An arginine on one of the target's helices marks this binding site, beside a nonpolar patch of valine, tryptophan and proline. The target is a methyltransferase domain-containing protein from Haloferax, possibly just one domain of it, and the binder is a 79-residue minibinder. Every structure and outcome here is computed, and none is measured in an experiment.

Target sequence: MPDDALGLAMLDRFRGCLRAPCIYRDGADTGDAHIYEHYLVPSERWPESKWEFVESLRPPVLDVGCGAGQHALAIQDRGEVVAFDVSPNAVRTARARGVESALVGDMFDPPTESGRFETVLANGTQIGLAGSLGDLANLLASLSEYTTDTGELVVDSYDSTRIDSEEFFGYRPDSRTGIARRTFHVEYGDLRGPDLEFLLVSPERLREVASDAGLDVADVSYSAPESSYFKARLR

Starting binder: MSLEDFVNEILKEEEKILEVKEEGNTLTYKVKLDKETKLKLARMMSQPPSEDMIYKDKEGKSVILFLDNDGILTVTIIR

The predicted pose of the binder on its target:
Amino acid sequence: MPDDALGLAMLDRFRGCLRAPCIYRDGADTGDAHIYEHYLVPSERWPESKWEFVESLRPPVLDVGCGAGQHALAIQDRGEVVAFDVSPNAVRTARARGVESALVGDMFDPPTESGRFETVLANGTQIGLAGSLGDLANLLASLSEYTTDTGELVVDSYDSTRIDSEEFFGYRPDSRTGIARRTFHVEYGDLRGPDLEFLLVSPERLREVASDAGLDVADVSYSAPESSYFKARLR
Amino acid sequence: MSLEDFVNEILKEEEKILEVKEEGNTLTYKVKLDKETKLKLARMMSQPPSEDMIYKDKEGKSVILFLDNDGILTVTIIR
Repeated sequence: MPDDALGLAMLDRFRGCLRAPCIYRDGADTGDAHIYEHYLVPSERWPESKWEFVESLRPPVLDVGCGAGQHALAIQDRGEVVAFDVSPNAVRTARARGVESALVGDMFDPPTESGRFETVLANGTQIGLAGSLGDLANLLASLSEYTTDTGELVVDSYDSTRIDSEEFFGYRPDSRTGIARRTFHVEYGDLRGPDLEFLLVSPERLREVASDAGLDVADVSYSAPESSYFKARLR
Repeated sequence: MSLEDFVNEILKEEEKILEVKEEGNTLTYKVKLDKETKLKLARMMSQPPSEDMIYKDKEGKSVILFLDNDGILTVTIIR
């Protein structure tokens, strides 16, 4: 049974400092997990583009895979946020930081009521955990049940047609255009987290998958003109 | 060597600096990286180019890194 390595690292760093190195591992390749930088930077230090993104999210928001709660913290003063993550220690960290509604839960069976969110947010390539195009379509359809009639899913991925594989930690190519995977696990001292595998889809593939789920891709926004990283809004 | 230390070493190579701009409380550098340095930085960031990474430096300042696909590193320091 894998450890909650990443979540405990979040909690330890929030409380003070890491007790050991926290790294990503893919076989012989390792990299720093950058716990503070990825999960704990307070909103006062965010670049304007990140603020603009978060301000565009209409409450009530369901924050799927909330981590240490950075988005929920920034949103909750202007409307309802229900946040959840599978990691008990990520949720504990979010609560300790002041997230009002943070739950331990699984995105394949969200721990909340359906049909009520103007935004369902799955940030951090979370939808890629579905693992295949068919399962991704099923996940998108399932998450869309949590939106109102005017609501939307907000998701992200990496466009493999724009990736230099040598620069992308954990990258696994696929023979199909616009499809790839990212795989690694987290080690925190002696703790070993679960093997993570994220399906990565280009906007064109996402449109196909969304169509199979009965959804349209209403917006695609790359982080920069030449970036592989994009966010999408599905309605 | 930490990510901060590596970035500071990059900024010491003045002939590779394309631009230095100071506006209010921000100082921005643009630096052209060779292929080897670009790869090493991307791997140290544990994320691909064209995403922001934000860290707090030893002096408590916010530093925003943006490495693009062409190997141009933008370093923004907020005092």

The binder's second helix lies against target Glu166 and Glu167. The following loop reaches target Tyr24, Tyr158 and Ser223, while the third and fourth strands cover the patch of Val41, Trp46 and Pro47 and the neighbouring Arg45. Each step mutates the current lead, the best binder so far, and is judged against it.

The first step changes arginine 43 to glutamate, and predicted affinity falls sharply. In the second helix, Arg43 forms a salt bridge with target Asp29 and a hydrogen bond to the backbone of Glu166. The variant cannot be placed reliably on the target, so its contacts are unknown, but repulsion in these acidic surroundings is a plausible cause.

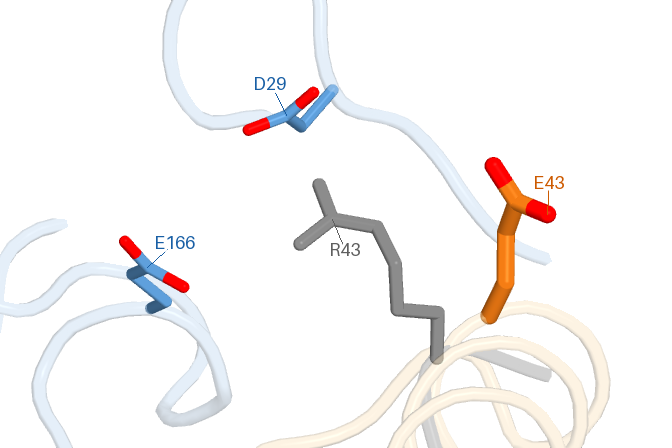
Arginine 43 to glutamate near target Asp29 and Glu166, with the old side chain gray, the new one orange and target residues blue. The close-ups each come from a single predicted structure, whose polar contacts are dashed; the text follows the consensus of the predictions, so the two can differ.

Changing lysine 38 to leucine together with leucine 39 to glutamine gives a much poorer predicted binder. In the same helix, Lys38 pairs with the charge of target Glu167, and Leu39 rests against Glu166 and Glu167. No dependable binding arrangement emerges for the variant. Either the lost charge or the altered packing could be responsible.

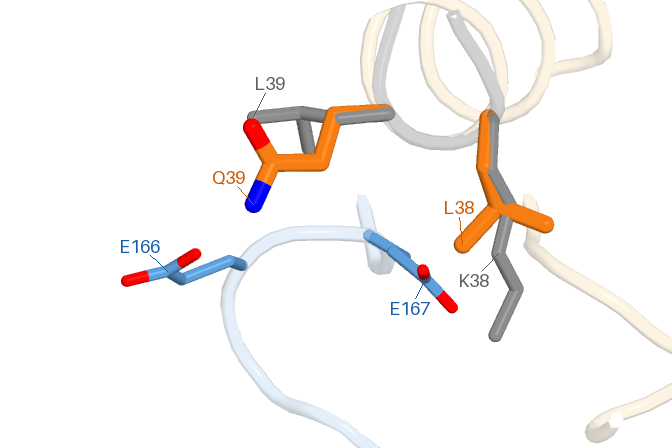
Lysine 38 to leucine and leucine 39 to glutamine, laid onto the earlier design's pose beside target Glu166 and Glu167.

Serine 46 to glycine, combined with isoleucine 54 to glutamate, is expected to hurt badly. The binder's loop residue Ser46 touches target Tyr24 and hydrogen bonds with Asp32 and Arg182, while Ile54, in the third strand, covers the nonpolar patch. The variant's position on the target is uncertain. Glycine may loosen the loop and glutamate may suit the patch poorly, but the effects cannot be separated.

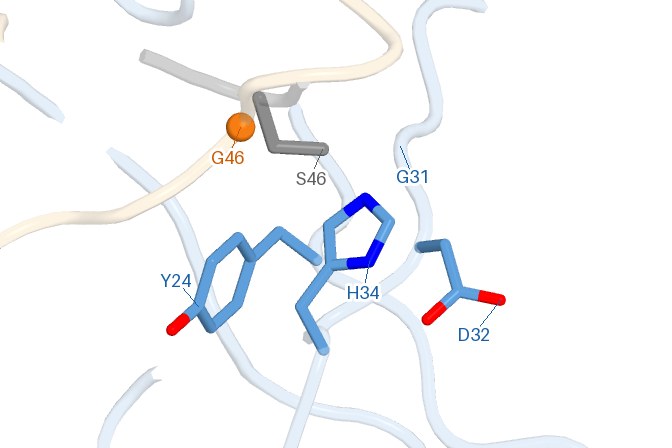
Serine 46 to glycine, with target Tyr24, Gly31, Asp32 and His34.

With lysine 56 to glutamate, the modelled interface improves. Lys56, in the third strand, holds a positive charge close to target Arg45, whereas Glu56 forms a salt bridge with it. Binder Met53 also gains contact with target His38. Turning repulsion into attraction probably explains the gain, and this variant becomes the current lead.

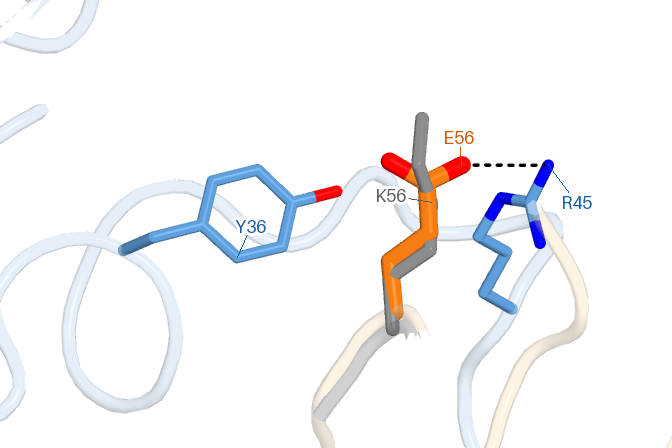
Lysine 56 to glutamate, with target Tyr36 and Arg45.

Mutating arginine 43 to methionine lowers predicted affinity. Methionine lies against target Glu167 and Phe169 but gives up arginine's hydrogen bond to the Glu166 backbone. Binder Ala42 also loses touch with target Glu167, as does Ser46 with target Gly31. Together with the glutamate result, this suggests that position 43 prefers a positively charged hydrogen bond donor.

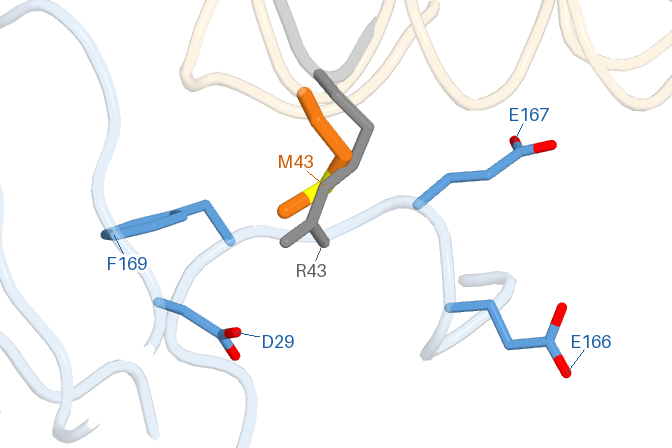
Arginine 43 to methionine, with target Asp29, Glu166, Glu167 and Phe169.

Serine 62 to threonine makes a better predicted binder. In the fourth strand, Ser62 touches target Arg45 and hydrogen bonds to its backbone; Thr62 keeps the contact and bonds to the side chain instead. Binder Glu56 now rests against Arg45 too, and binder Ser50 gains a bond to target Ser227, although Met53 leaves target His38. Threonine's branched side chain suits strands and may position the hydroxyl more firmly. The mutation is carried forward.

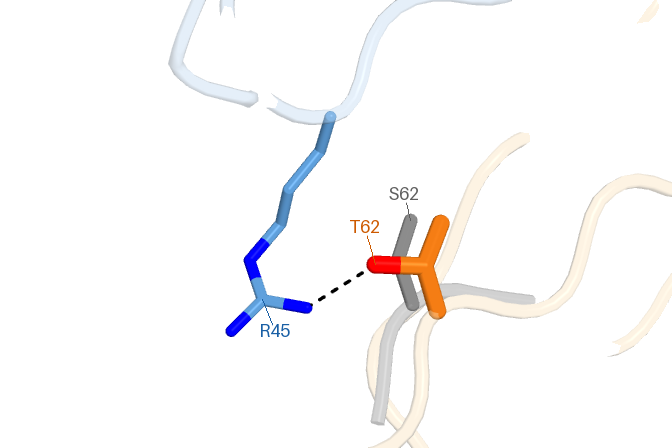
Serine 62 to threonine, with target Arg45.

The next step takes serine 50 to methionine, and the modelled interface deteriorates. In the binder's loop, Ser50 hydrogen bonds to target Ser227 through its side chain and to Ser223 through its backbone. Met50 touches target Glu226 and Ser227 but makes neither bond, and binder Ile54 loses contact with target Trp46. The longer side chain may push the loop out of place.

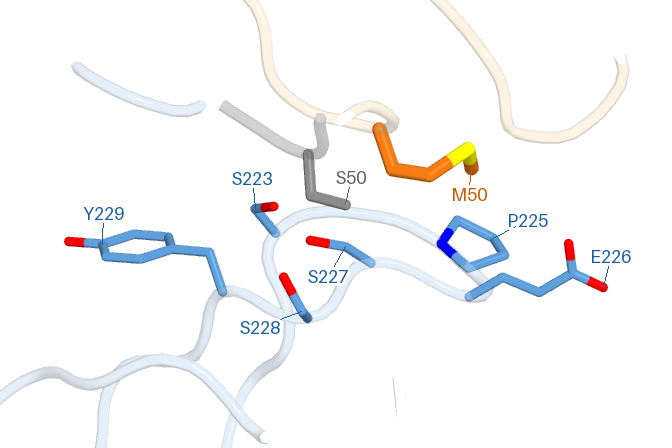
Serine 50 to methionine, with target Ser223, Glu226, Ser227 and their neighbours.

Leucine 3 to tyrosine causes a large fall in predicted affinity. Leu3, in the first helix, only grazes target His34, while tyrosine presses against His34 and Glu37. Elsewhere, binder Met45 loses its backbone hydrogen bond to His34, and binder Pro49 separates from target Glu167. The added bulk seems to win local contact at the expense of how the rest of the binder sits.

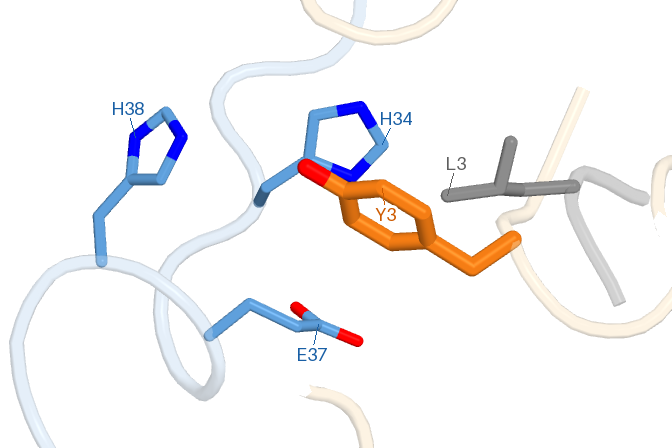
Leucine 3 to tyrosine, with target His34, Glu37 and His38.

Changing threonine 62 to alanine is expected to hurt. Alanine still touches target Arg45 but has no hydroxyl to bond with it. Gains elsewhere, including contact between binder Met53 and target His38, do not compensate. This supports the inference that threonine's hydrogen bond matters, and the current lead keeps Thr62.

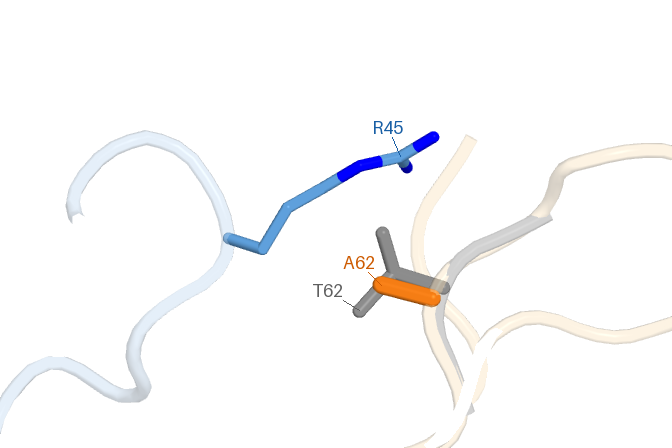
Threonine 62 to alanine, with target Arg45.

When lysine 61 to aspartate is paired with isoleucine 64 to glutamate, the modelled interface deteriorates severely. Both lie in the fourth strand. Position 61 hardly reaches target Arg45 with either residue. Glu64 touches target Pro47 as isoleucine does, but binder Ile54 loses target Trp46. A charge against the proline's nonpolar ring is a likely cost, though the aspartate may contribute.

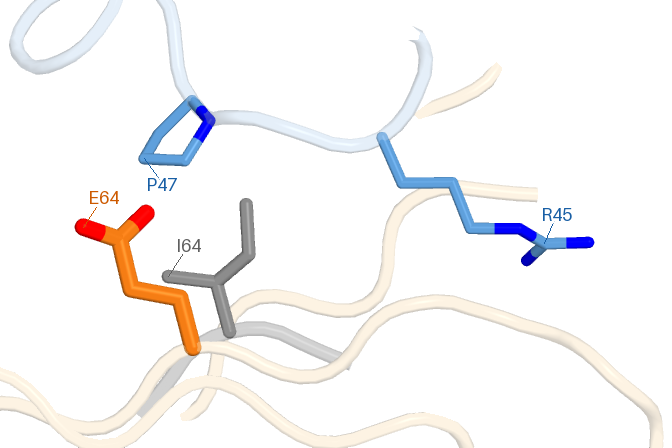
Isoleucine 64 to glutamate, with target Arg45 and Pro47.

Glutamate 51 to aspartate, made alongside isoleucine 54 to glutamate, yields a far poorer predicted binder. The loop's Glu51 hydrogen bonds to target Tyr158 and leans on Tyr229; the shorter aspartate loses the bond and only brushes the surface. Glu54 gains a salt bridge to target Lys50 and still meets Pro47, but abandons Val41 and Trp46. Both variants containing Glu54 fare badly, yet neither isolates its effect.

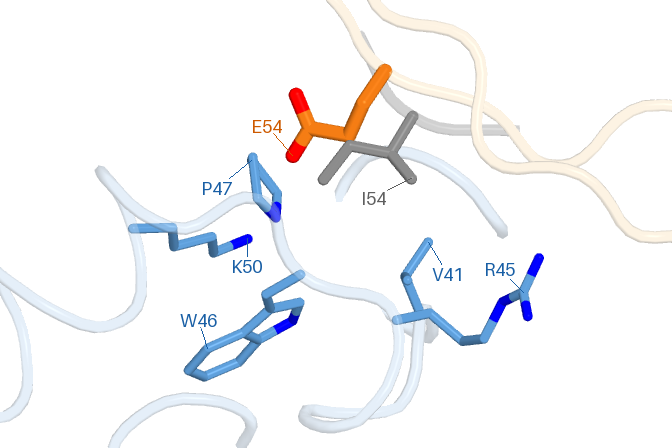
Isoleucine 54 to glutamate, with target Val41, Trp46, Pro47 and Lys50.

After asparagine 69 to aspartate, predicted affinity drops steeply. Asn69, in the loop beyond the fourth strand, hydrogen bonds to the backbones of target Arg162 and Glu226. Aspartate bonds to target Ser228 instead, and binder Ser46 loses its hold on target Tyr24 and Arg182. An amide can donate hydrogen bonds to backbone carbonyls and a carboxylate cannot, which may explain the rearrangement.

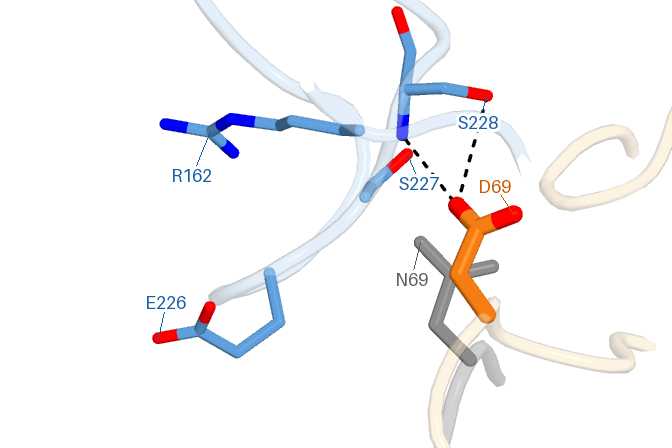
Asparagine 69 to aspartate, with target Arg162, Glu226, Ser227 and Ser228.

Isoleucine 54 to tyrosine is expected to hurt greatly. Tyrosine still covers target Val41, Trp46 and Pro47, and adds a hydrogen bond to target Lys50. However, the whole binder shifts. Despite some new contacts, its Lys38 no longer rests on target Glu167, and its Met44 and Met45 lose their backbone bonds to target His34. The ring appears too large to fit without displacing other parts of the interface.

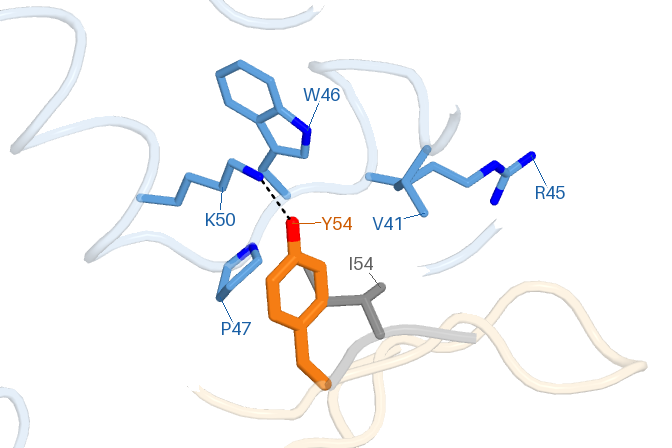
Isoleucine 54 to tyrosine, with target Val41, Trp46, Pro47 and Lys50.

Mutating phenylalanine 66 to leucine produces a poorer predicted binder. From the fourth strand, Phe66 lies against target Ala224, whereas leucine only skims Ser223 and Ala224. The bond from binder Ser50 to target Ser227 also disappears. Leucine is nonpolar too, so the missing property is probably the ring's reach or flat face.

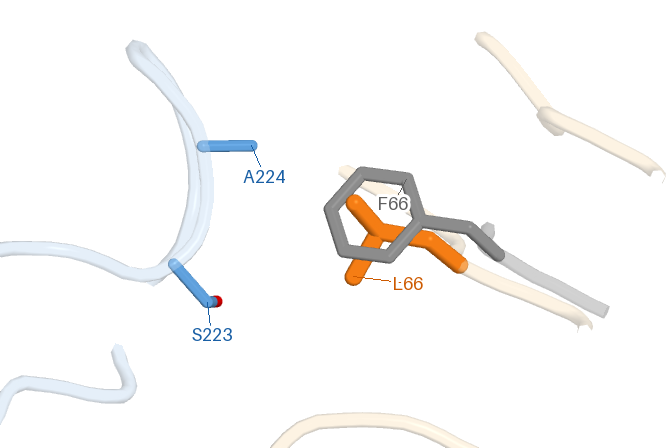
Phenylalanine 66 to leucine, with target Ser223 and Ala224.

With glutamate 56 to tyrosine, the modelled interface deteriorates markedly. Tyrosine touches target Tyr36 and Arg45 and hydrogen bonds to the arginine, but the salt bridge is gone. Other losses include binder Met53's contact with target Glu37. Of the positive, neutral and negative residues tried here, the negative one fares best, which points to charge pairing.

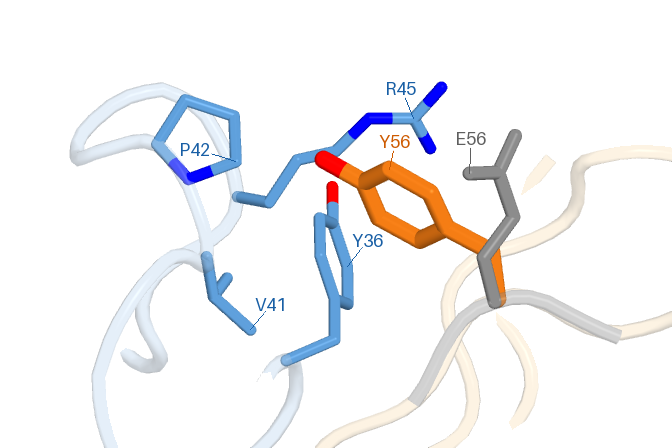
Glutamate 56 to tyrosine, with target Tyr36, Val41, Pro42 and Arg45.

Serine 50 to glycine and methionine 53 to phenylalanine come together, and predicted affinity rises. Gly50 gives up target Ser227 but, unlike methionine at this position, keeps the backbone bond to Ser223. In the third strand, Phe53 retains target His34 and Glu37 and adds His38. Binder Lys35 gains a salt bridge to target Glu166, while binder Met45 and Ser46 lose backbone bonds. A more pliable loop, broader aromatic packing or both could be responsible, and both mutations enter the current lead.

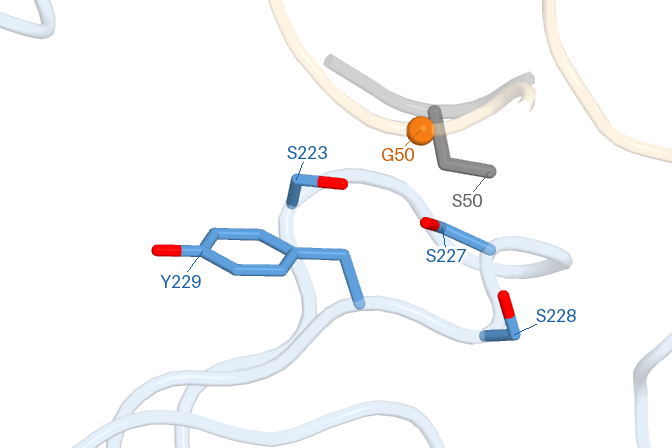
Serine 50 to glycine, with target Ser223, Ser227, Ser228 and Tyr229.

Aspartate 68 to tyrosine is expected to help. Asp68, in the fourth strand, has no consistent partner in the current lead, while tyrosine reaches target Ala224, which binder Phe66 also touches. The salt bridge from binder Lys35 is lost. The new packing probably accounts for the gain, perhaps aided by removing a negative charge that lies near target Glu226 in the starting design. The mutation is kept.

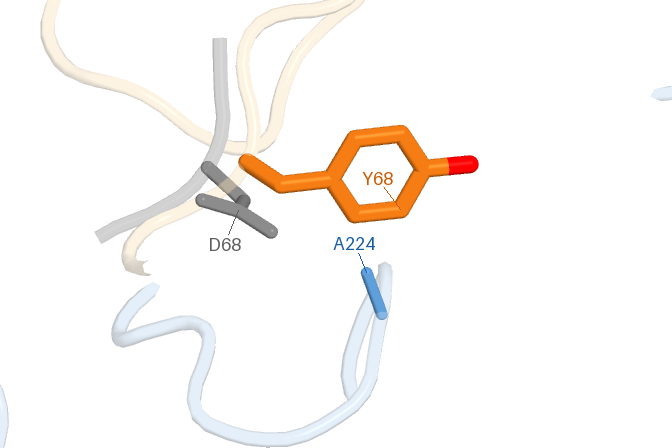
Aspartate 68 to tyrosine, with target Ala224.

This last variant ranks highest in the series, with a confidently modelled interface and far better predicted binding than the start. It carries serine 50 to glycine, methionine 53 to phenylalanine, lysine 56 to glutamate, serine 62 to threonine and aspartate 68 to tyrosine.

Final binder: MSLEDFVNEILKEEEKILEVKEEGNTLTYKVKLDKETKLKLARMMSQPPGEDFIYEDKEGKTVILFLYNDGILTVTIIR

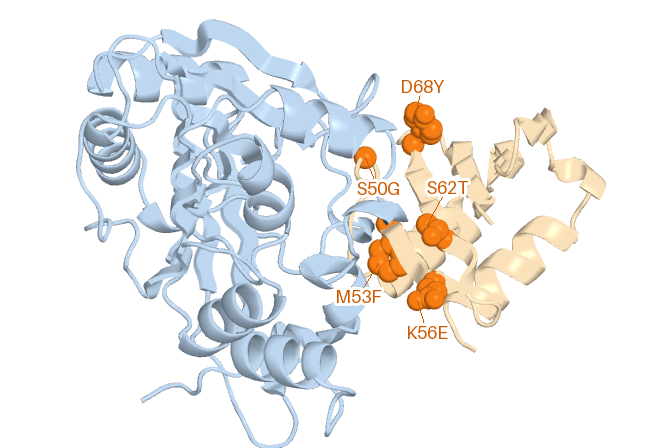
The whole final complex, with the target pale blue, the binder pale orange and the side chains that differ from the start as orange spheres.

The predictions favor a binder that meets target Arg45 with a negative charge at position 56 and a threonine hydroxyl at 62. They favor isoleucine at 54 over the target's Val41, Trp46 and Pro47, and aromatic rings at 66 and 68 against target Ala224. They also prefer side chains that can donate hydrogen bonds to the target's backbone, namely arginine at 43 and asparagine at 69. Support for binder Gly50 with Phe53, and for keeping Lys38, Leu39, Ser46, Glu51 and Ile64, is less specific because it comes from paired mutations.

The same predictions argue against acids at 43 or 69 and, more tentatively, on the nonpolar patch. They also disfavor tyrosine at 3 or 54 and methionine at 50, where a larger side chain adds local contact while interactions elsewhere are lost.